The target is the protein component of ribonuclease P from Micrococcales, part of the enzyme that trims precursor tRNAs. Its sequence is: MLRGSRDGRRRRRAGTPFLVVHVSVPAVSATDDASSPCPRVGLVVSRAVGNAVVRNRTSRRLRSLVRERLKDLPDGTDLVVRALPPAAAASTQQLAGALDEGLARVMERVA

The binder is a nanobody, whose starting sequence is: QVQLVESGGGLVQPGRSLRLSCAASGYTISTKSMAWYRQAPGKQRELVASISVYLKTKYADSVKGRFTISRDNGKNTVYLQMNSLKPEDTAVYYCNVDGTDYWGQGTQVTVSS

Modelled complex:
Amino acid sequence: MLRGSRDGRRRRRAGTPFLVVHVSVPAVSATDDASSPCPRVGLVVSRAVGNAVVRNRTSRRLRSLVRERLKDLPDGTDLVVRALPPAAAASTQQLAGALDEGLARVMERVA
Amino acid sequence: QVQLVESGGGLVQPGRSLRLSCAASGYTISTKSMAWYRQAPGKQRELVASISVYLKTKYADSVKGRFTISRDNGKNTVYLQMNSLKPEDTAVYYCNVDGTDYWGQGTQVTVSS
Repeated sequence: MLRGSRDGRRRRRAGTPFLVVHVSVPAVSATDDASSPCPRVGLVVSRAVGNAVVRNRTSRRLRSLVRERLKDLPDGTDLVVRALPPAAAASTQQLAGALDEGLARVMERVA
Repeated sequence: QVQLVESGGGLVQPGRSLRLSCAASGYTISTKSMAWYRQAPGKQRELVASISVYLKTKYADSVKGRFTISRDNGKNTVYLQMNSLKPEDTAVYYCNVDGTDYWGQGTQVTVSS
């Protein structure tokens, strides 16, 4: 998904204490209003975050937070959010804050 | 006190360009969607362009390909680049914070030979 740049897409990432946000967007002139619909989202929650119960909970929490923000992401955006081990013990407010900080930084840089 | 100040309007010939600016004070725009509207005499105010907090843009069909909305959160400012201007673009252009009654005073754009 984020491998290579053959398609002309612009890619950026931003790290926070709880998660890393990766974004890939189309080249500026490649996207019209008739182009790709919704942003595509991936979550990465590895074994370093915890056992299966912890990982599933972490995934559900992050998925919910990301879903609330999809309406604000440009069409054709590929978003990958990777949980870091501290995410398992983070409050929802901490995860939301980290997600918003990461999104703000990457989206400003791809602009 | 929230203040939105539009600038950059004027009288231009068809086919020329203008860049509108909307500077905000007393309000941080970085967490809100922003929009440009326009109103011609005797017409209803219409959405021209909007831009989300993460730079998702929308345009009226009549301006697609000619106008570009952008934002600079560091300067607390929103822009509208208007290329290939036509007489039908003549209107007062207003800046708005989405979901609020915060509006600027407007800036006149007149496209005429």

The site spans two parts of the target. One runs from helical Arg69, Lys71 and Asp72 into a loop holding Leu73, Pro74 and Asp75. The other comprises helical Asp100, Leu103, Ala104, Met107 and Glu108, followed by Ala111. The nanobody meets this mixed charged and nonpolar surface with CDR2 residues 52 to 56. Both chains are numbered sequentially, not by an antibody scheme.

Nothing here was measured in a laboratory: all structures and binding effects are computational predictions. Each trial alters the running best, initially the starting design.

I'm curious: is Y54M predicted to hold the target more firmly than the running best does?

Result: No, less firmly. The binder's Tyr54 lies against the target's Asp72, Leu73, Leu103, Ala104 and Met107, bridging both parts of the site. With methionine, the complex cannot be modelled reliably. A flexible chain may be a poor replacement for a broad, rigid ring.

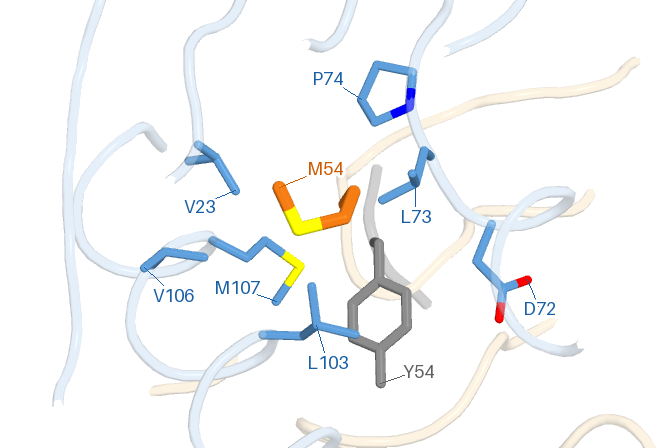
Y54M near target Asp72, Leu73, Leu103 and Met107, with the old side chain gray, the new one orange and target residues blue. Only one of the repeated predictions is pictured each time, with dashes for its possible hydrogen bonds; a bond that most other predictions lack is treated as absent in the text.

Can you tell me whether S52N+Y54L improves or worsens predicted binding?

Result: It worsens it. The binder's Ser52 touches target Asp72 and hydrogen-bonds to its backbone. Asparagine is bulkier, leucine lacks the ring of Tyr54, and the variant finds no dependable position on the target. Either substitution could be responsible.

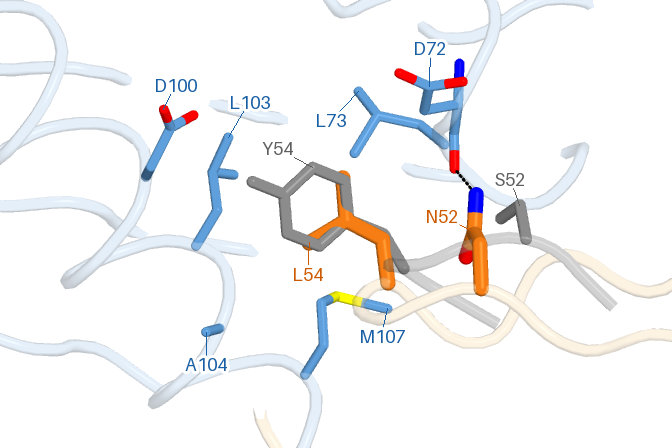
S52N+Y54L beside target Asp72, Leu73, Leu103 and Met107.

Does V53I+T100S improve the modelled fit at the interface?

Result: No, predicted binding worsens. The binder's Val53 rests against target Asp72, while its Thr100, in CDR3, makes no lasting contact. Both substitutions are conservative, yet the docking becomes uncertain, and the contacts do not explain why.

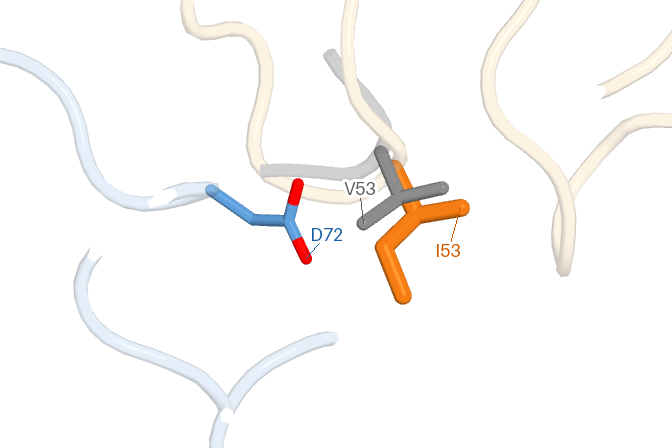
V53I next to target Asp72.

When you have a moment, how does S52A compare with the running best in predicted affinity?

Result: It falls short. Alanine is serine without the hydroxyl, and this deletion alone leaves the binder's placement in doubt. The likely cost is the hydrogen bond to the backbone of target Asp72.

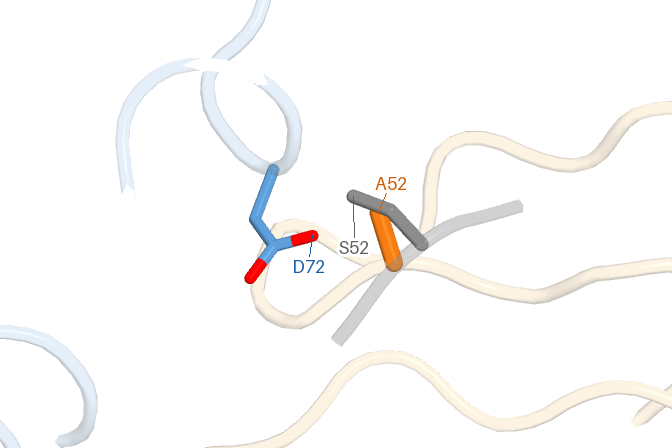
S52A next to target Asp72.

Would you expect T28S+S52G to grip the target more firmly?

Result: No, the computed grip is weaker, with no trustworthy arrangement of the complex. The binder's Thr28, in CDR1, has no regular contact to lose, whereas glycine removes the side chain facing target Asp72. That makes S52G the likelier cause, though this pair cannot establish it.

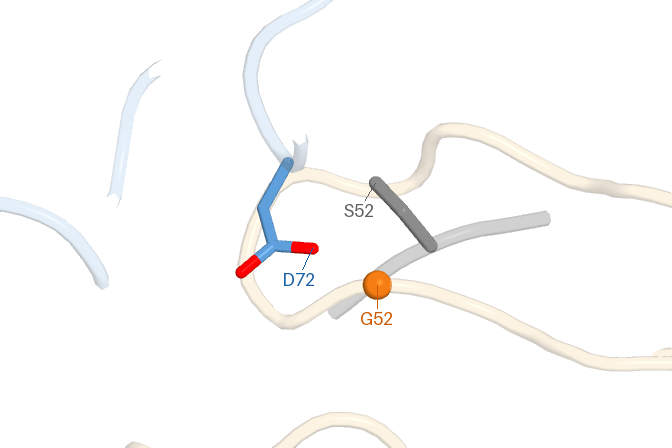
S52G alongside target Asp72.

Does Y54V help or harm predicted binding?

Result: It harms it, and no convincing complex emerges. Valine is nonpolar but short, and probably cannot stretch from target Leu73 to Leu103 and Met107 as tyrosine does. Hydrophobicity alone seems insufficient here.

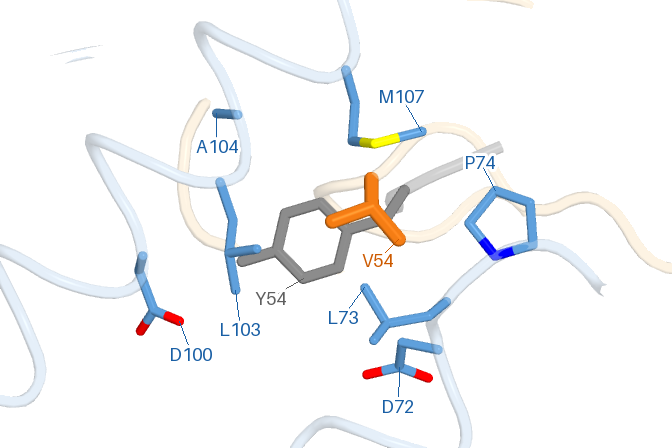
Y54V among target Asp72, Leu73, Leu103, Ala104 and Met107.

Does V53T+Y54K make the modelled surfaces more complementary?

Result: No, predicted binding worsens, and the binder's position is unresolved. Threonine adds polarity beside target Asp72, while lysine replaces the ring with a charged chain. Lysine might suit the nearby aspartates, but seems ill matched to Leu73 and Leu103. The two effects cannot be separated.

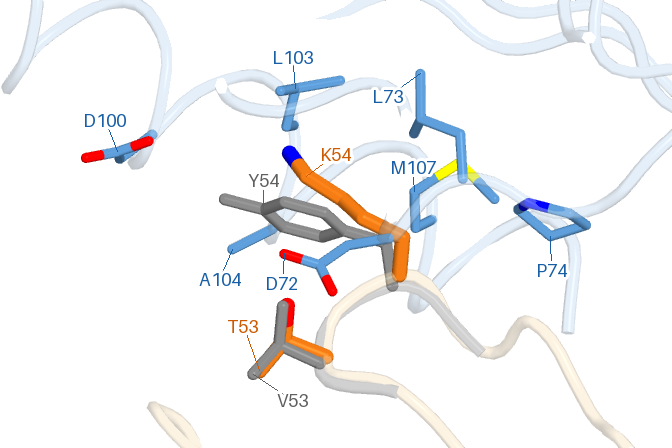
V53T+Y54K laid onto the earlier design's pose, near target Asp72, Leu73, Asp100 and Leu103.

How does S52K measure up to the running best in computed affinity?

Result: It is weaker, with no reliable binding geometry. A positive charge beside target Asp72 sounds attractive, but serine's hydrogen bond is to the backbone of that residue. Lysine is probably too long to reproduce such a close contact.

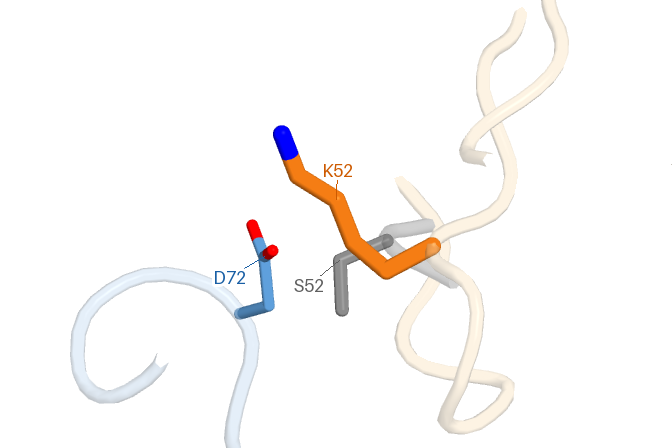
S52K beside target Asp72.

I would appreciate your insight: is S52I+L55Y predicted to bind more firmly?

Result: No, less firmly. Isoleucine has no hydroxyl to offer target Asp72, and tyrosine replaces the binder's Leu55, which touches Ala111. The variant cannot be placed with confidence. Since losing Ser52 is costly by itself, this says little about a ring at position 55.

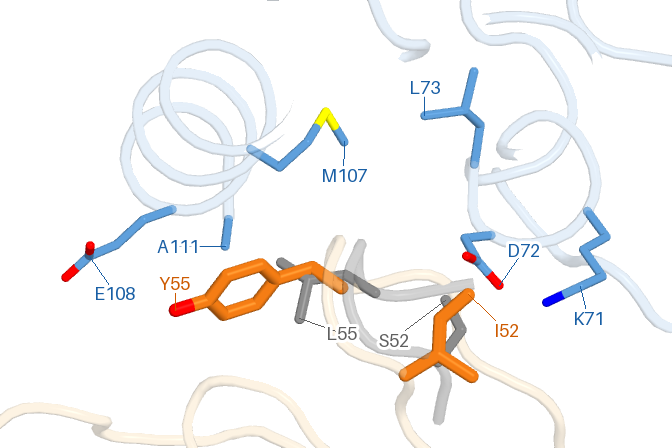
S52I+L55Y near target Asp72, Met107, Glu108 and Ala111.

Can you say whether K56G raises or lowers predicted affinity?

Result: It lowers it. The binder's Lys56 lies along target Leu73 and Pro74, presumably using the hydrocarbon part of its chain. Glycine removes that surface and may loosen CDR2, and the modelled complex becomes doubtful.

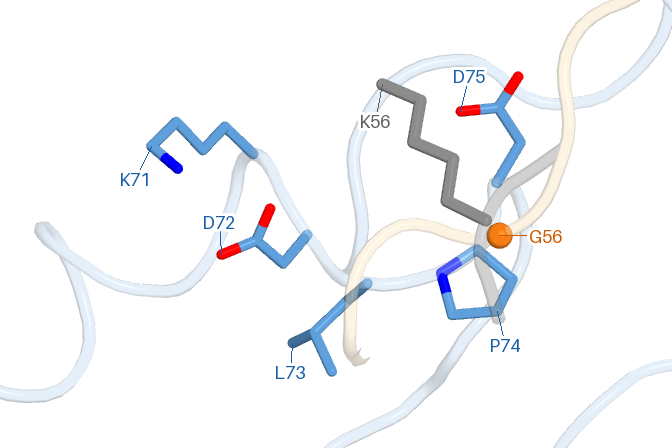
K56G laid onto the earlier design's pose, by target Leu73, Pro74 and Asp75.

Does Y54R+K56H improve the computed match with the target?

Result: No, predicted binding worsens, without a credible docking. Arginine brings charge to the largely nonpolar patch under the binder's Tyr54, and histidine has less reach than lysine along target Leu73 and Pro74. Either or both could matter.

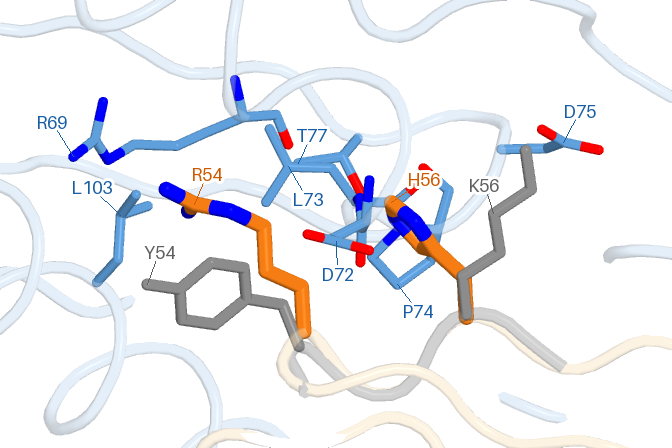
Y54R+K56H laid onto the earlier design's pose, near target Asp72, Leu73, Pro74 and Leu103.

Where does S33F stand against the running best in predicted affinity?

Result: It stands below it. The binder's Ser33, in CDR1, only grazes target Asp72. With phenylalanine, no well-defined complex forms, perhaps because the large ring crowds the aspartate that CDR2 engages.

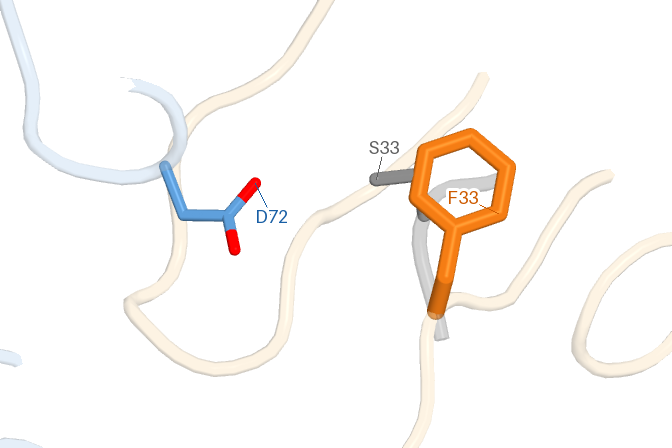
S33F near target Asp72.

I wonder, does V53P leave the target more firmly held in the model?

Result: Yes, more firmly, and it becomes the running best. Proline rests against target Asp72 just as valine does, so the contacts do not account for the gain. Its ring restricts the backbone and may hold CDR2 in a suitable shape.

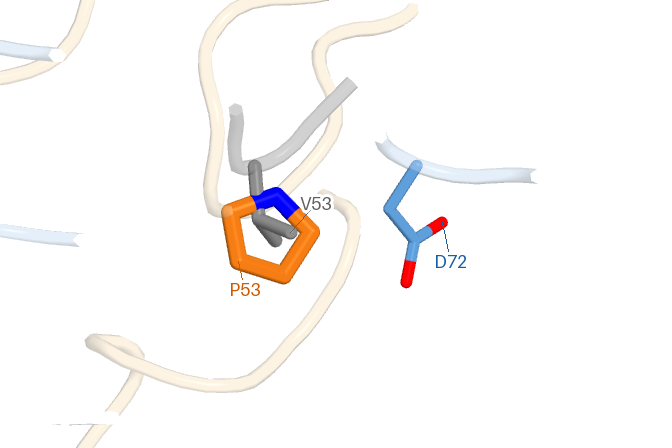
V53P against target Asp72.

Would you say L55W improves or worsens predicted binding?

Result: It improves it greatly, and is carried forward with Pro53. In the design it replaces, the binder's Leu55 only brushes target Pro74, Met107, Glu108 and Ala111. Tryptophan settles against Ala104, Met107, Glu108 and Ala111. The small alanines probably let its broad ring approach the helix closely, with methionine supplying more nonpolar surface.

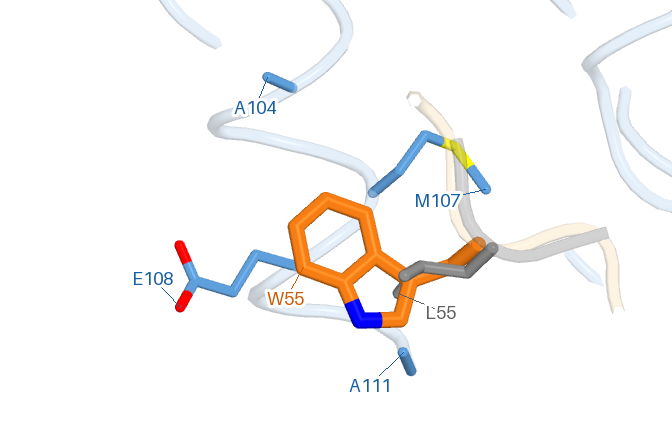
L55W by target Ala104, Met107, Glu108 and Ala111.

Does S52G, alone on this running best, improve the modelled fit?

Result: No, predicted binding is far worse. The binder's Ser52 still touches target Asp72 and bonds to its backbone, while glycine keeps no consistent contact. Even with Pro53 and Trp55 present, this small polar anchor appears important.

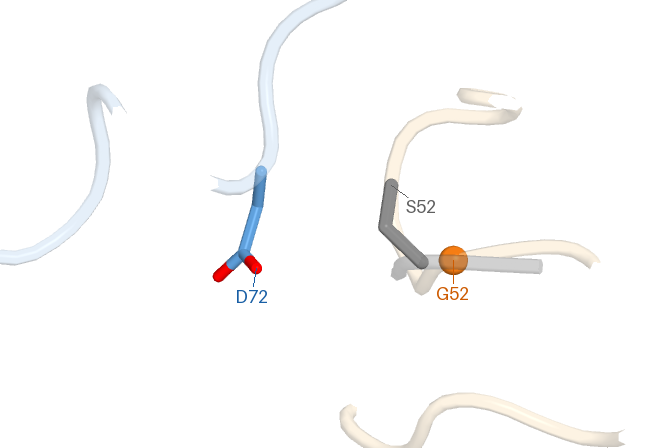
S52G facing target Asp72.

How does W55G compare with the running best in expected affinity?

Result: It falls far short. Glycine removes the whole side chain covering target Ala104, Met107, Glu108 and Ala111, and the binder has no dependable placement. This supports the inference that the ring supplies much of the grip.

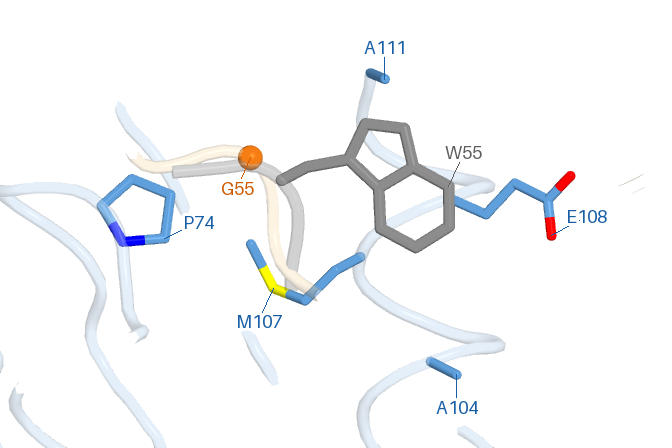
W55G near target Ala104, Met107, Glu108 and Ala111.

I'm curious whether K56I is predicted to hold the target more firmly; what do you think?

Result: No, far less firmly, and the docking is uncertain. In the running best, the binder's Lys56 touches target Asp72, Leu73 and Pro74 and hydrogen-bonds to the backbone of Lys71. Isoleucine is nonpolar, but shorter, branched and unable to donate a side-chain hydrogen bond. The position seems to need both reach and a polar tip.

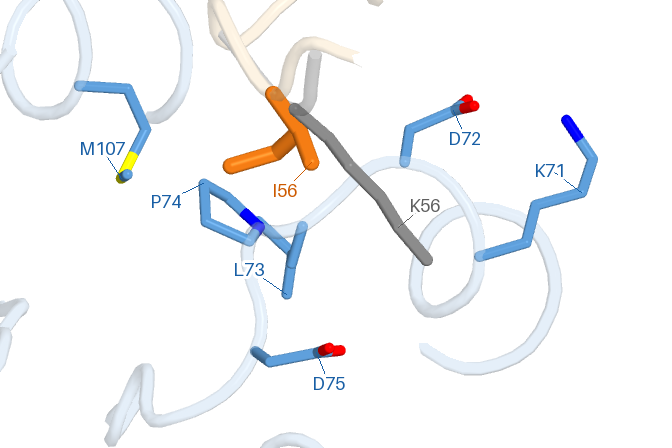
K56I laid onto the earlier design's pose, beside target Lys71, Asp72, Leu73 and Pro74.

Can you tell whether Y54F+D98E strengthens or weakens predicted binding?

Result: It strengthens it, and both substitutions are kept. By now the binder's Tyr54 also reaches target Arg69 and hydrogen-bonds to Asp100. Phenylalanine gives up that bond and the Met107 contact, but lies against Arg69, Asp72, Leu73, Asp100, Leu103 and Ala104. The ring thus seems to matter more than its hydroxyl. The binder's residue 98, in CDR3, has no persistent contact before or after, but neither substitution is tested alone, so the credit cannot be assigned.

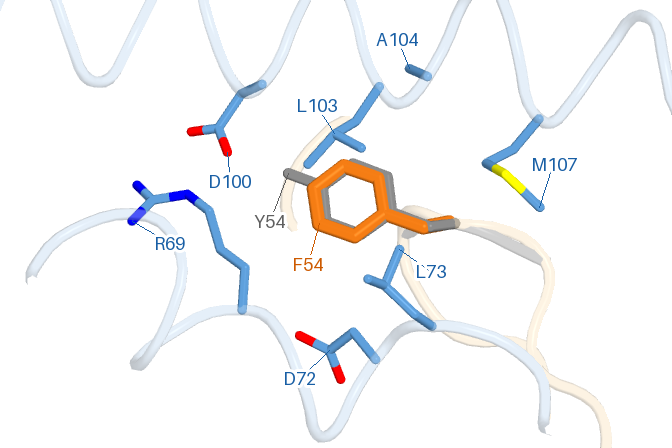
Y54F among target Arg69, Asp72, Leu73, Asp100, Leu103 and Ala104.

Does W55G improve modelled complementarity with Phe54 and Glu98 in place?

Result: No, predicted binding is much worse. The tryptophan's contacts with the target's Ala104 to Ala111 stretch vanish, and glycine merely skims Asp72 and Pro74. The binder's Pro53 also loses its contact with Asp72, suggesting that Trp55 helps seat the whole loop.

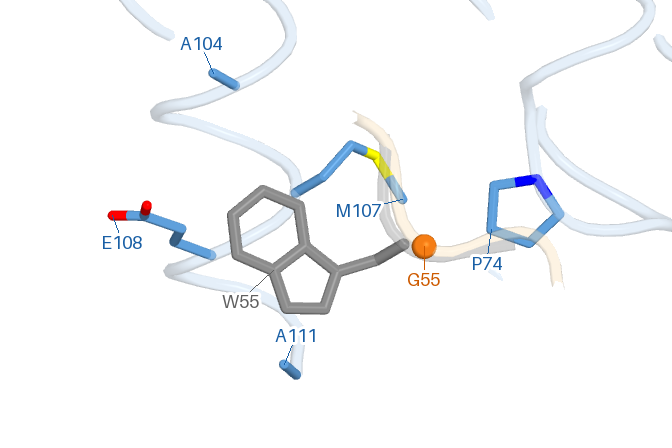
W55G with target Pro74, Ala104, Met107, Glu108 and Ala111.

The best design overall carries V53P+Y54F+L55W+D98E. It is predicted to bind far better than the start, with a confidently modelled interface. Its sequence is: QVQLVESGGGLVQPGRSLRLSCAASGYTISTKSMAWYRQAPGKQRELVASISPFWKTKYADSVKGRFTISRDNGKNTVYLQMNSLKPEDTAVYYCNVEGTDYWGQGTQVTVSS

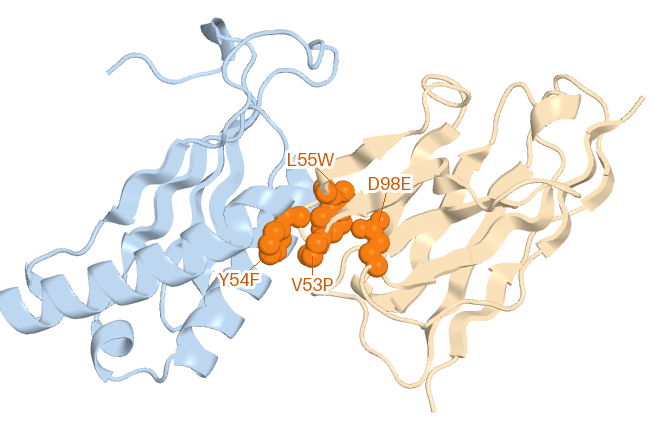
The whole final complex, with the target pale blue, the binder pale orange and side chains that differ from the start as orange spheres.

For this target, the predictions favor an interface carried by five consecutive CDR2 residues. At 52 they favor serine, small and able to bond to the backbone of target Asp72, and at 53 proline, possibly for its rigidity. Position 54 suits an aromatic ring lying across target Leu73, Leu103 and Ala104, with no apparent need for a hydroxyl. Position 55 suits tryptophan, spread over target Ala104, Met107, Glu108 and Ala111. At 56, lysine runs along the target's loop and bonds to the backbone of Lys71.

The predictions argue against replacing Ser52, putting nonaromatic side chains at 54, stripping the ring from 55, shortening Lys56, or placing a bulky ring at 33.